# A nanobody against a DUF3850 protein from Lonsdalea

Our target is a DUF3850 domain-containing protein from Lonsdalea.

The target sequence, possibly one domain of the protein: MTVRIHQMKMSSACFNAVELGKQRAVPVDGELGCEVGDVLSLREWSIGSNFSGRECAAVITHILIVSDILPMSGNKIPDYWVMLSIRPLTKTQLVEYVLNGGGE

The starting nanobody, numbered sequentially like the target: QVQLVESGGGLVQPGGRLRLSCAASGFTFRLSDMQWYRQSPGTERELVAAILHPPFPADYGDSVKGRFTISRDNAKTTVYLEMNSLKPEDTATYYCSADQFDKEYWGRGTQVTVSS

Here is the predicted structure of the unmutated complex.
């Protein structure tokens, strides 16, 4: 059994917030096919510096379909938006998570 | 087949404005990172604007920040570059690029010339 890993570029501000544990949720397009137990590999990127070399990992713990919870009339949010709840993993925790086949 | 077709280039005076379009087909546009590059003869290509798939905002090179705006229309599978306050140094061939699953696709380019 293999753990699915989704690589994503992330701005410095958002990367810092996730790394510090301040940001524990990431909105994405549901067509990416993310599932609970998958890992996000977040890579800091900007036009000016390209990839900085900073990278962190987080496991997806919950998926919320955004259209299910927004009773806001007048806003047109596509049905395919999802919010991923994430739990950061250290490098050691990532290795152990992958070797153990994730949460199965 | 993947196609990226740029249009909207031309000759404009300093301080002018242009809107470039890049019509895309043959791939999953909504999940692609889209970019505009430019290149003058004898120079390396310069990445000037990028619009990634969510959740990342648009980003710009320092030389164009505040003057250029990248946007995308997923329904029309088209990416745009609005160029304002154009300067002679913006003269270049502008290329649309798509990045998807470690594959890179390029258009043929459209010429922008900023001259009196």
């Amino acid at each position: 059994m293999t753990v699915r890993i989704h690589q994503m570029k992330m701005s410095s501000a958002c990367f810092n917030a996730v790394e510090l544990g301040k940001q524990r949720a990431v909105p994405v397009d549901g067509e990416l096919g993310c599932e609970v137990g998958d890992v996000l590999s977040l890579r800091e990127w900007s036009i000016g510096s390209n990839f900085s070399g900073r990278e962190c990992a987080a496991v997806i713990t919950h998926i919320l379909i955004v259209s299910d919870i927004l009773p806001m009339s007048g806003n047109k949010i596509p049905d395919y938006w999802v919010m991923l709840s994430i739990r950061p993993l250290t490098k050691t925790q990532l290795v152990e998570y992958v070797l153990n086949g994730g949460g199965e | 087949q993947v196609q990226l077709v740029e249009s909207g280039g031309g000759l404009v005076q300093p301080g002018g404005r242009l809107r470039l379009s890049c019509a895309a087909s043959g791939f999953t546009f909504r999940l692609s990172d889209m970019q505009w590059y430019r290149q003058s003869p004898g120079t390396e290509r310069e990445l000037v604007a990028a619009i990634l798939h969510p959740p990342f905002p648009a980003d710009y090179g320092d030389s164009v920040k505040g003057r250029f705006t990248i946007s995308r229309d997923n329904a029309k599978t088209t990416v745009y570059l609005e160029m304002n306050s154009l300067k002679p140094e913006d003269t270049a061939t502008y290329y649309c690029s798509a990045d998807q699953f470690d594959k890179e696709y390029w258009g043929r380019g459209t010429q922008v010339t900023v001259s009196s």

Every structure and binding effect we discuss is inferred by computation, and none is an experimental observation.

## The CDR2 loop

We begin with F56I. The binder's Phe56, in CDR2, rests against the target's Met8, Lys9 and Met10. Our verdict on binding: probably a neutral change. Isoleucine keeps only the Met10 contact, which suggests that the ring's other contacts are worth little. The starting design remains our incumbent, the best so far.

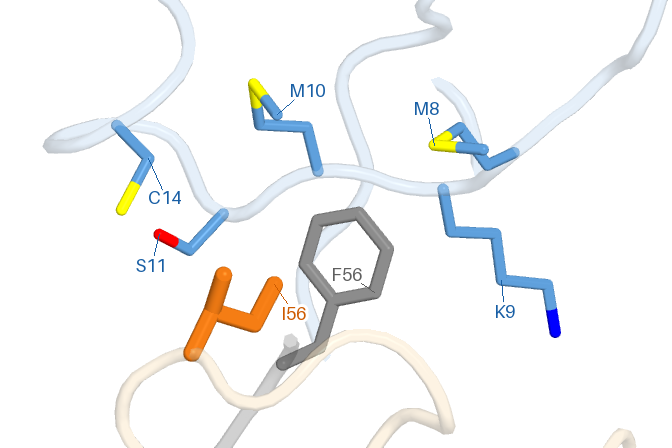
F56I beside the target's Met8, Lys9, Met10, Ser11 and Cys14, with the old side chain gray, the new one orange and target residues blue. In every panel, a dashed line is a polar contact in that particular model; only those that persist from model to model count as bonds in the text.

Next comes D59P. The binder's Asp59, further along CDR2, lies against the target's Ile47 and hydrogen-bonds to its backbone. Relative to the incumbent, predicted binding deteriorates sharply. The mutant cannot be placed reliably on the target, so we have no contacts to read. Proline lacks a polar side chain and constrains the backbone, and either could matter.

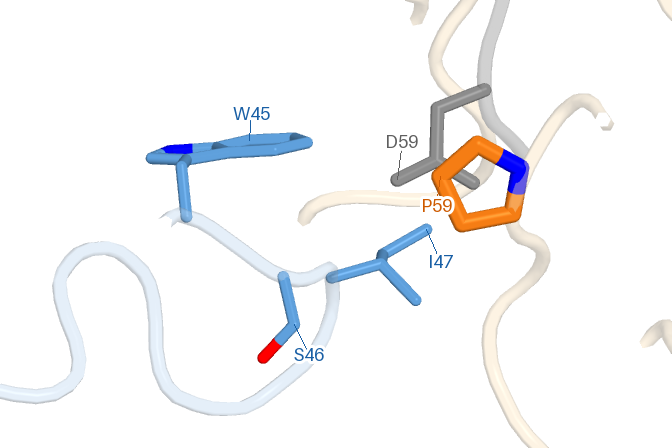
D59P with the target's Trp45, Ser46 and Ile47.

Now take P54V, where the binder's proline touches the target's Trp81. The P54V mutant should, by prediction, bind more avidly than the incumbent. Valine meets the target's Met8, and the binder's Pro55 takes over at Trp81. The binder's Phe56 and Phe101 reach the target's Cys14 and Gln7, respectively, while its Leu52 leaves Trp45. Removing a rigid proline plausibly lets the loop settle better. P54V becomes the incumbent.

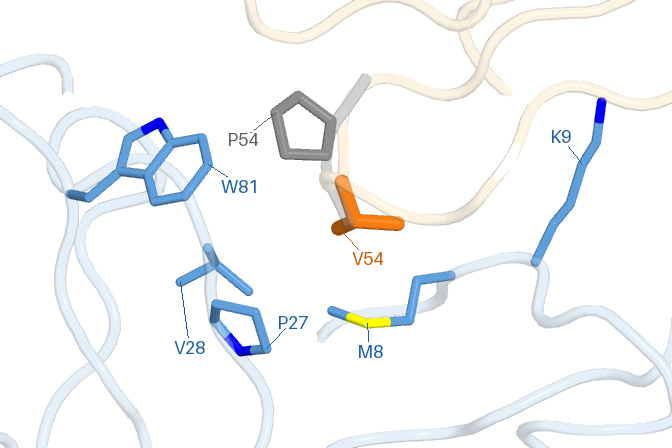
P54V among the target's Met8, Lys9, Pro27, Val28 and Trp81.

In this new setting, the binder's Phe56 touches the target's Met10 and Cys14. If the binder takes on F56L, its engagement with the target will likely be severely impaired. Leucine holds Met10 and loses Cys14. Yet isoleucine was tolerated earlier with only Met10, so contacts alone do not explain this; side-chain shape or the altered loop may be responsible.

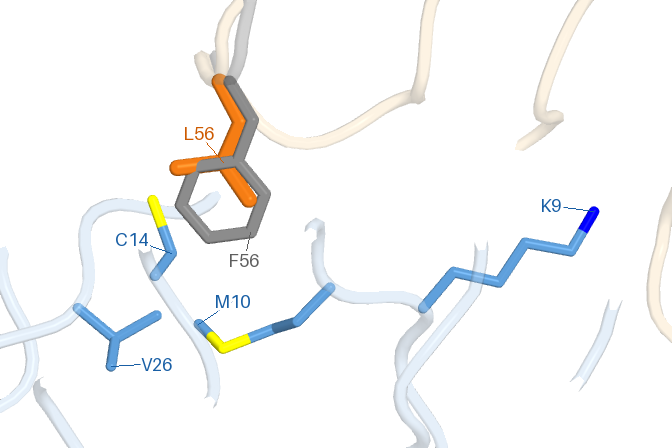
F56L near the target's Lys9, Met10, Cys14 and Val26.

Consider L52I, at a binder leucine that lies along the target's Lys9. With L52I, the binder is expected to bind less tightly. Isoleucine keeps Lys9 and even adds the target's Trp45, so the contacts offer no explanation. Perhaps branching so close to the backbone is awkward here. We keep leucine.

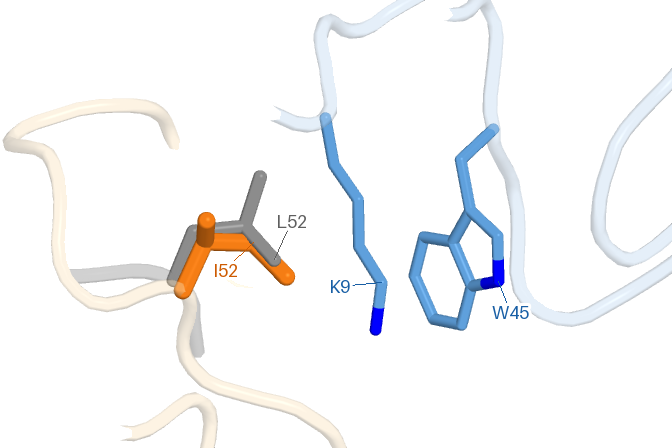
L52I beside the target's Lys9 and Trp45.

F56G removes the binder ring that sits against the target's Met10 and Cys14. Our verdict: probably a much better binder. Glycine merely grazes Cys14, but look at its neighbors. The binder's Leu52 gains the target's Met10 and Trp45, and its Pro57 gains Ser11. The extra room, or glycine's backbone freedom, may let the surrounding loop fit more closely. F56G joins P54V in the incumbent.

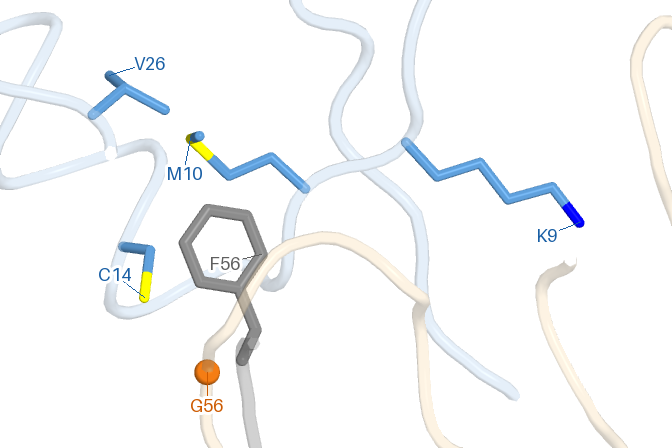
F56G with the target's Lys9, Met10, Cys14 and Val26.

Now H53M, V54L and A58P arrive together in CDR2. The binder's His53 only brushes the target's Met8, Leu32 and Trp81; its Val54 touches Met8; and its Ala58 has no lasting contact. Against the incumbent, predicted binding improves.

Met53 nestles against the target's Met8 and Leu32, Leu54 spans Met8, Met10 and Val26, and Pro58 stays clear of the target. The binder's Leu52 also picks up the target's Ser11, while its Pro57 moves from Ser11 to Ala13. Fuller coverage of a hydrophobic patch is a reasonable explanation, though we cannot credit any one mutation. All three enter the incumbent.

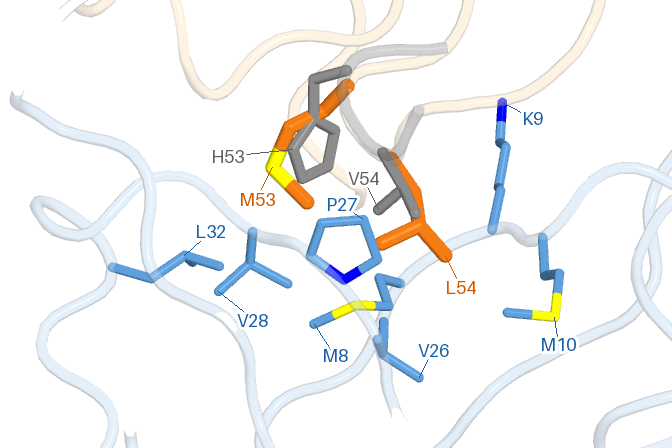
V54L and H53M among the target's Met8, Lys9, Met10, Val26, Pro27, Val28 and Leu32.

## Around the target's Leu32 and Lys9

We move to CDR1 for L31Y. The binder's Leu31 contacts the target's Asp29, Glu31 and Leu32. The L31Y mutant should bind less avidly than the incumbent, according to the prediction. Tyrosine keeps those partners and adds a hydrogen bond to the Glu31 backbone, but the binder's Arg30 loses the target's Tyr80. The larger ring may disturb its neighbor, and a new hydrogen bond need not pay for that.

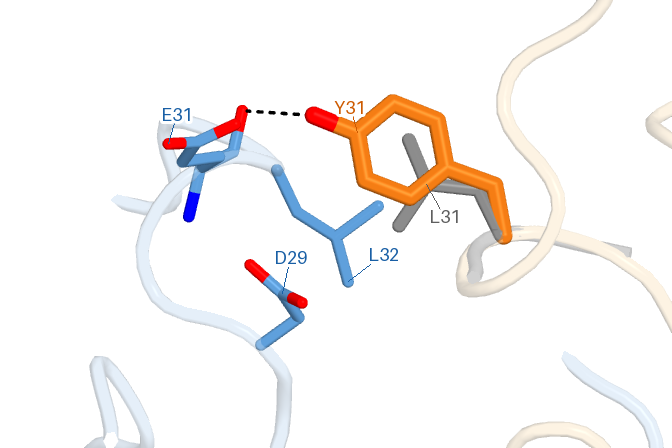
L31Y against the target's Asp29, Glu31 and Leu32.

M53K concerns the binder methionine lying against the target's Met8 and Leu32. If the binder takes on M53K, its engagement will likely be impaired. Lysine still reaches Met8 but gives up Leu32. Although the two side chains are similar in length, a charged tip presumably suits this oily surface poorly. Methionine stays.

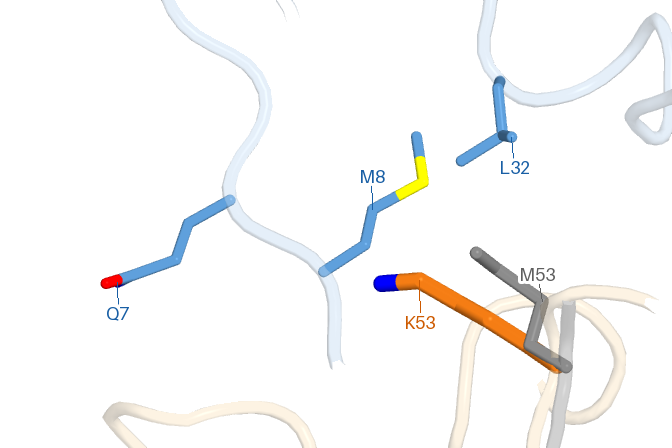
M53K near the target's Gln7, Met8 and Leu32.

The next mutant combines L31H, L52S and D99S. The binder's Leu31 touches the target's Asp29, Glu31 and Leu32; its Leu52 touches Lys9, Met10, Ser11 and Trp45; and its Asp99, in CDR3, forms a salt bridge with Lys9. With these mutations, the binder is expected to bind far less tightly. No trustworthy complex emerges. Giving up hydrophobic bulk and a charge pair together could explain it, but we cannot divide the blame.

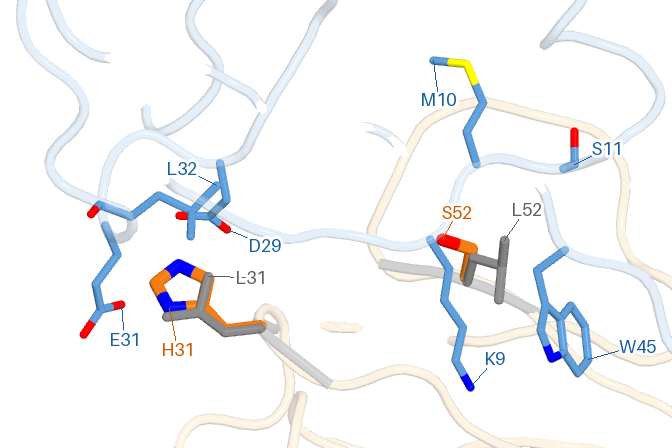
L31H and L52S laid onto the incumbent's pose, with the target's Lys9, Met10, Ser11, Asp29, Glu31, Leu32 and Trp45.

D99A changes only the binder aspartate that pairs with the target's Lys9. Our verdict: probably a much worse binder. Alanine makes no lasting contact, and the losses spread: the binder's Arg30, Leu31 and Leu52 let go of the target's Tyr80, Glu31 and Ser11, respectively. We infer that this salt bridge helps seat the whole nanobody, so Asp99 stays.

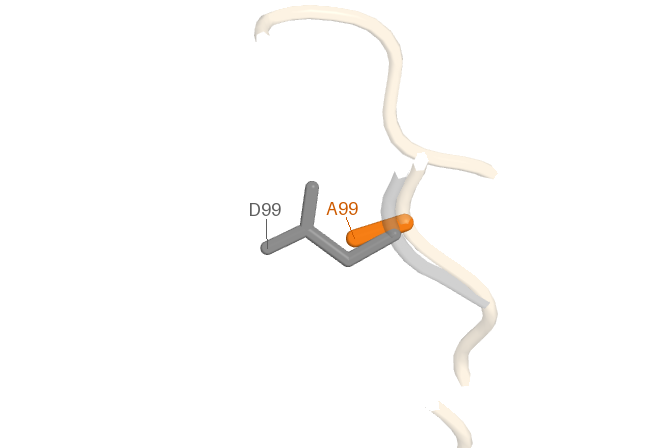
D99A with the old binder laid onto the new pose and no target residue close enough to draw.

## CDR2 and the loops that flank it

Here we have L52W, L54K and D59T. The binder's Leu52 lies against the target's Lys9, Met10, Ser11 and Trp45, its Leu54 against Met8, Met10 and Val26, and its Asp59 bonds to the Ile47 backbone. Compared with the incumbent, predicted binding deteriorates greatly. The binding arrangement is too uncertain to interpret. Crowding at 52, a charge on the hydrophobic patch and a disrupted hydrogen bond are all candidates.

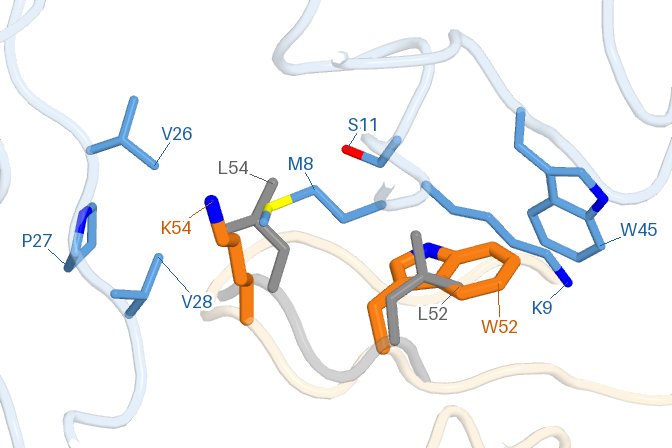
L54K and L52W laid onto the incumbent's pose, with the target's Met8, Lys9, Ser11, Val26, Pro27, Val28 and Trp45.

Over in CDR1, T28S alters a binder threonine that just skims the target's Glu31. The T28S mutant should bind about as well as the incumbent, by prediction. Serine skims Glu31 too, although the binder's Phe101 loses the target's Met8. A methyl group at the rim apparently matters little, and the incumbent is unchanged.

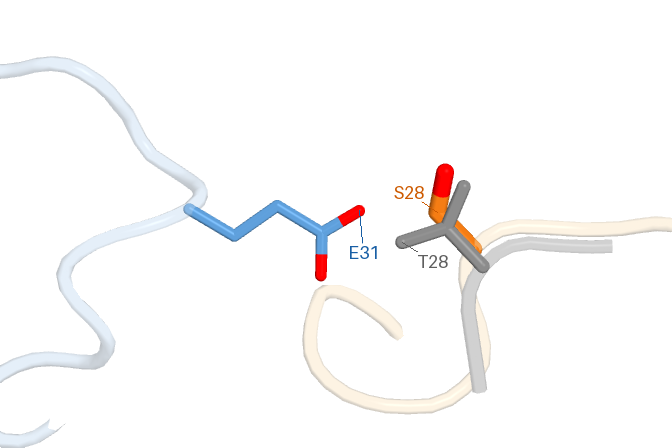
T28S beside the target's Glu31.

G56L puts a side chain where the binder's glycine has only glancing contact with the target's Cys14. If the binder takes on G56L, its engagement will likely be badly impaired. Leucine itself reaches the target's Met10 and Cys14, but the binder's Leu52 loses Met10 and Ser11, and its Leu54 loses Met10 too. This supports the idea that a side chain at 56 gets in the way of more useful contacts.

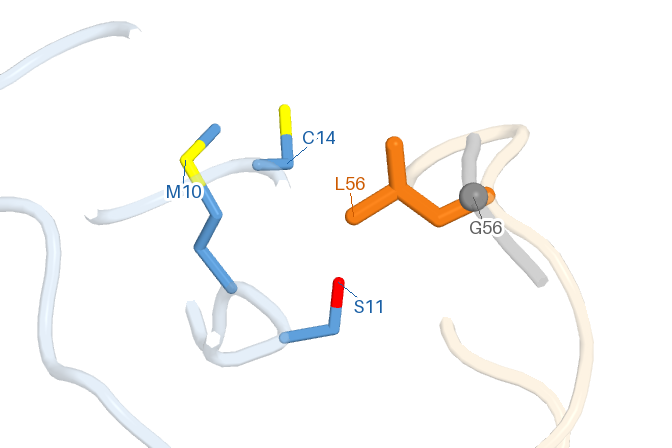
G56L with the target's Met10, Ser11 and Cys14.

Now consider L31Q, A50V and L54F. The binder's Leu31 meets the target's Asp29, Glu31 and Leu32, its Ala50 in CDR2 meets Trp45 and Ile47, and its Leu54 meets Met8, Met10 and Val26. With this combination, the binder is expected to bind much less tightly.

Gln31 keeps the target's Leu32 and hydrogen-bonds to the Glu31 backbone, but loses Asp29. Val50 retains alanine's partners, Phe54 trades the target's Met8 for Leu42, and the binder's Leu52 slips off Trp45. Added bulk may unsettle CDR2, though no single mutation can be held responsible.

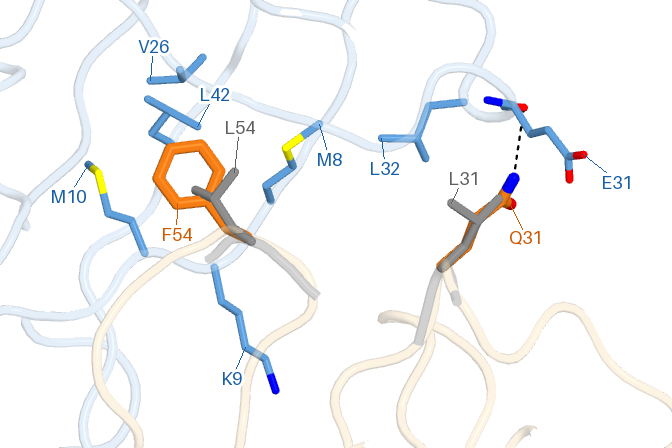
L54F and L31Q with the target's Met8, Lys9, Met10, Val26, Glu31, Leu32 and Leu42.

D59R reverses the charge of the binder aspartate that touches the target's Ile47 and bonds to its backbone. Our verdict: probably a far worse binder. Arginine still touches Ile47, but the hydrogen bond is gone. The binder's Ala50 loses Ile47 and its Leu52 loses the target's Met10 and Ser11, while its Asp33 sits more snugly against Lys9. Together with the proline result, this suggests that aspartate's hydrogen bond anchors this end of CDR2.

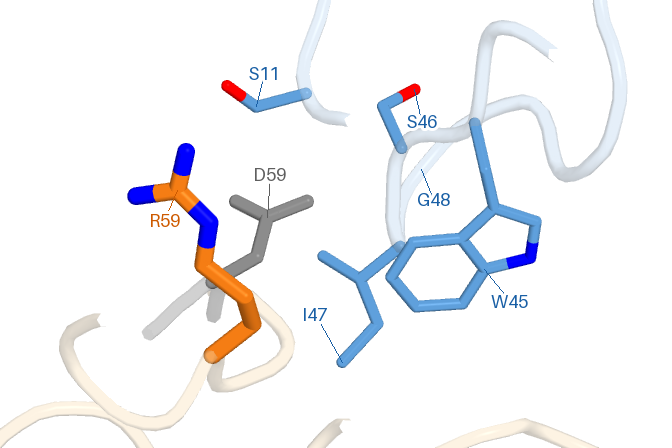
D59R near the target's Ser11, Trp45, Ser46, Ile47 and Gly48.

L54P restores the starting residue where the binder's leucine covers the target's Met8, Met10 and Val26. Relative to the incumbent, predicted binding deteriorates steeply. Proline finds no stable partner, and the binder shifts on the target. Its Arg30 loses Tyr80 and the salt bridge to Glu31, and its Pro55 loses Trp81, although its Pro57 gains Ser11 and its Phe101 gains Leu32. Proline probably both uncovers the hydrophobic patch and constrains the loop.

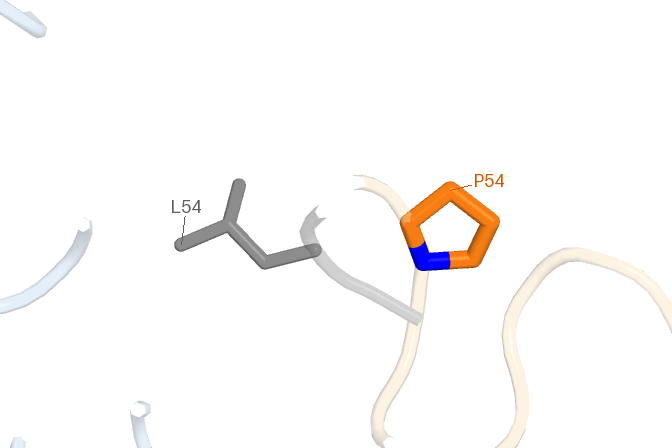
L54P with the old binder laid onto the new pose and no target residue close enough to draw.

We turn to L52W, G56Y and D99W. The binder's Leu52 contacts the target's Lys9, Met10, Ser11 and Trp45, its Gly56 grazes Cys14, and its Asp99 pairs with Lys9. This mutant should bind far less avidly than the incumbent, as modelled. It yields no dependable placement on the target. The large rings may crowd the interface, and the Asp99 salt bridge is no longer possible, but we cannot separate these effects.

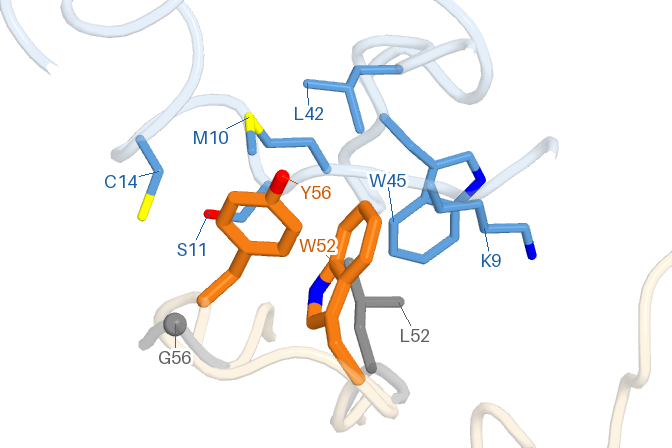
L52W and G56Y laid onto the incumbent's pose, with the target's Lys9, Met10, Ser11, Cys14, Leu42 and Trp45.

## What this target wants from a binder

Our best design overall carries H53M, P54L, F56G and A58P, all in CDR2. It is predicted to bind far better than the starting nanobody, with a confidently modelled interface.

Its sequence is: QVQLVESGGGLVQPGGRLRLSCAASGFTFRLSDMQWYRQSPGTERELVAAILMLPGPPDYGDSVKGRFTISRDNAKTTVYLEMNSLKPEDTATYYCSADQFDKEYWGRGTQVTVSS

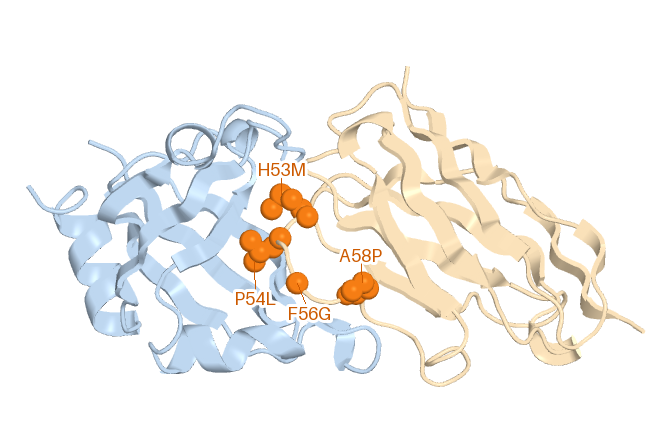
The final complex, with the target pale blue, the binder pale orange and side chains that differ from the start as orange spheres.

The predictions favor aliphatic side chains over the target's Met8, Met10, Val26 and Leu32, supplied by the binder's Leu31, Leu52, Met53 and Leu54. At binder position 56 they favor glycine, which seems to let its neighbors do the work.

They also favor keeping the polar anchors: the binder's Asp99 paired with the target's Lys9, and its Asp59 bonded to the Ile47 backbone. Other modelled contacts were never tested by mutation. The binder's Asp33 also pairs with the target's Lys9, its Arg30 pairs with Asp29 and Glu31, and its Asn74 hydrogen-bonds to Tyr80. Its Leu47 joins Ala50 against the target's Trp45 and Ile47, while its Phe101 covers Gln7, Met8 and Arg43.

On the binder, the predictions argue against tyrosine at 31, isoleucine at 52, lysine at 53, proline at 54, leucine at 56, and giving up the aspartate at 59 or 99. Above all, they favor side chains that let the whole loop fit, even when that means one residue touches less of the target.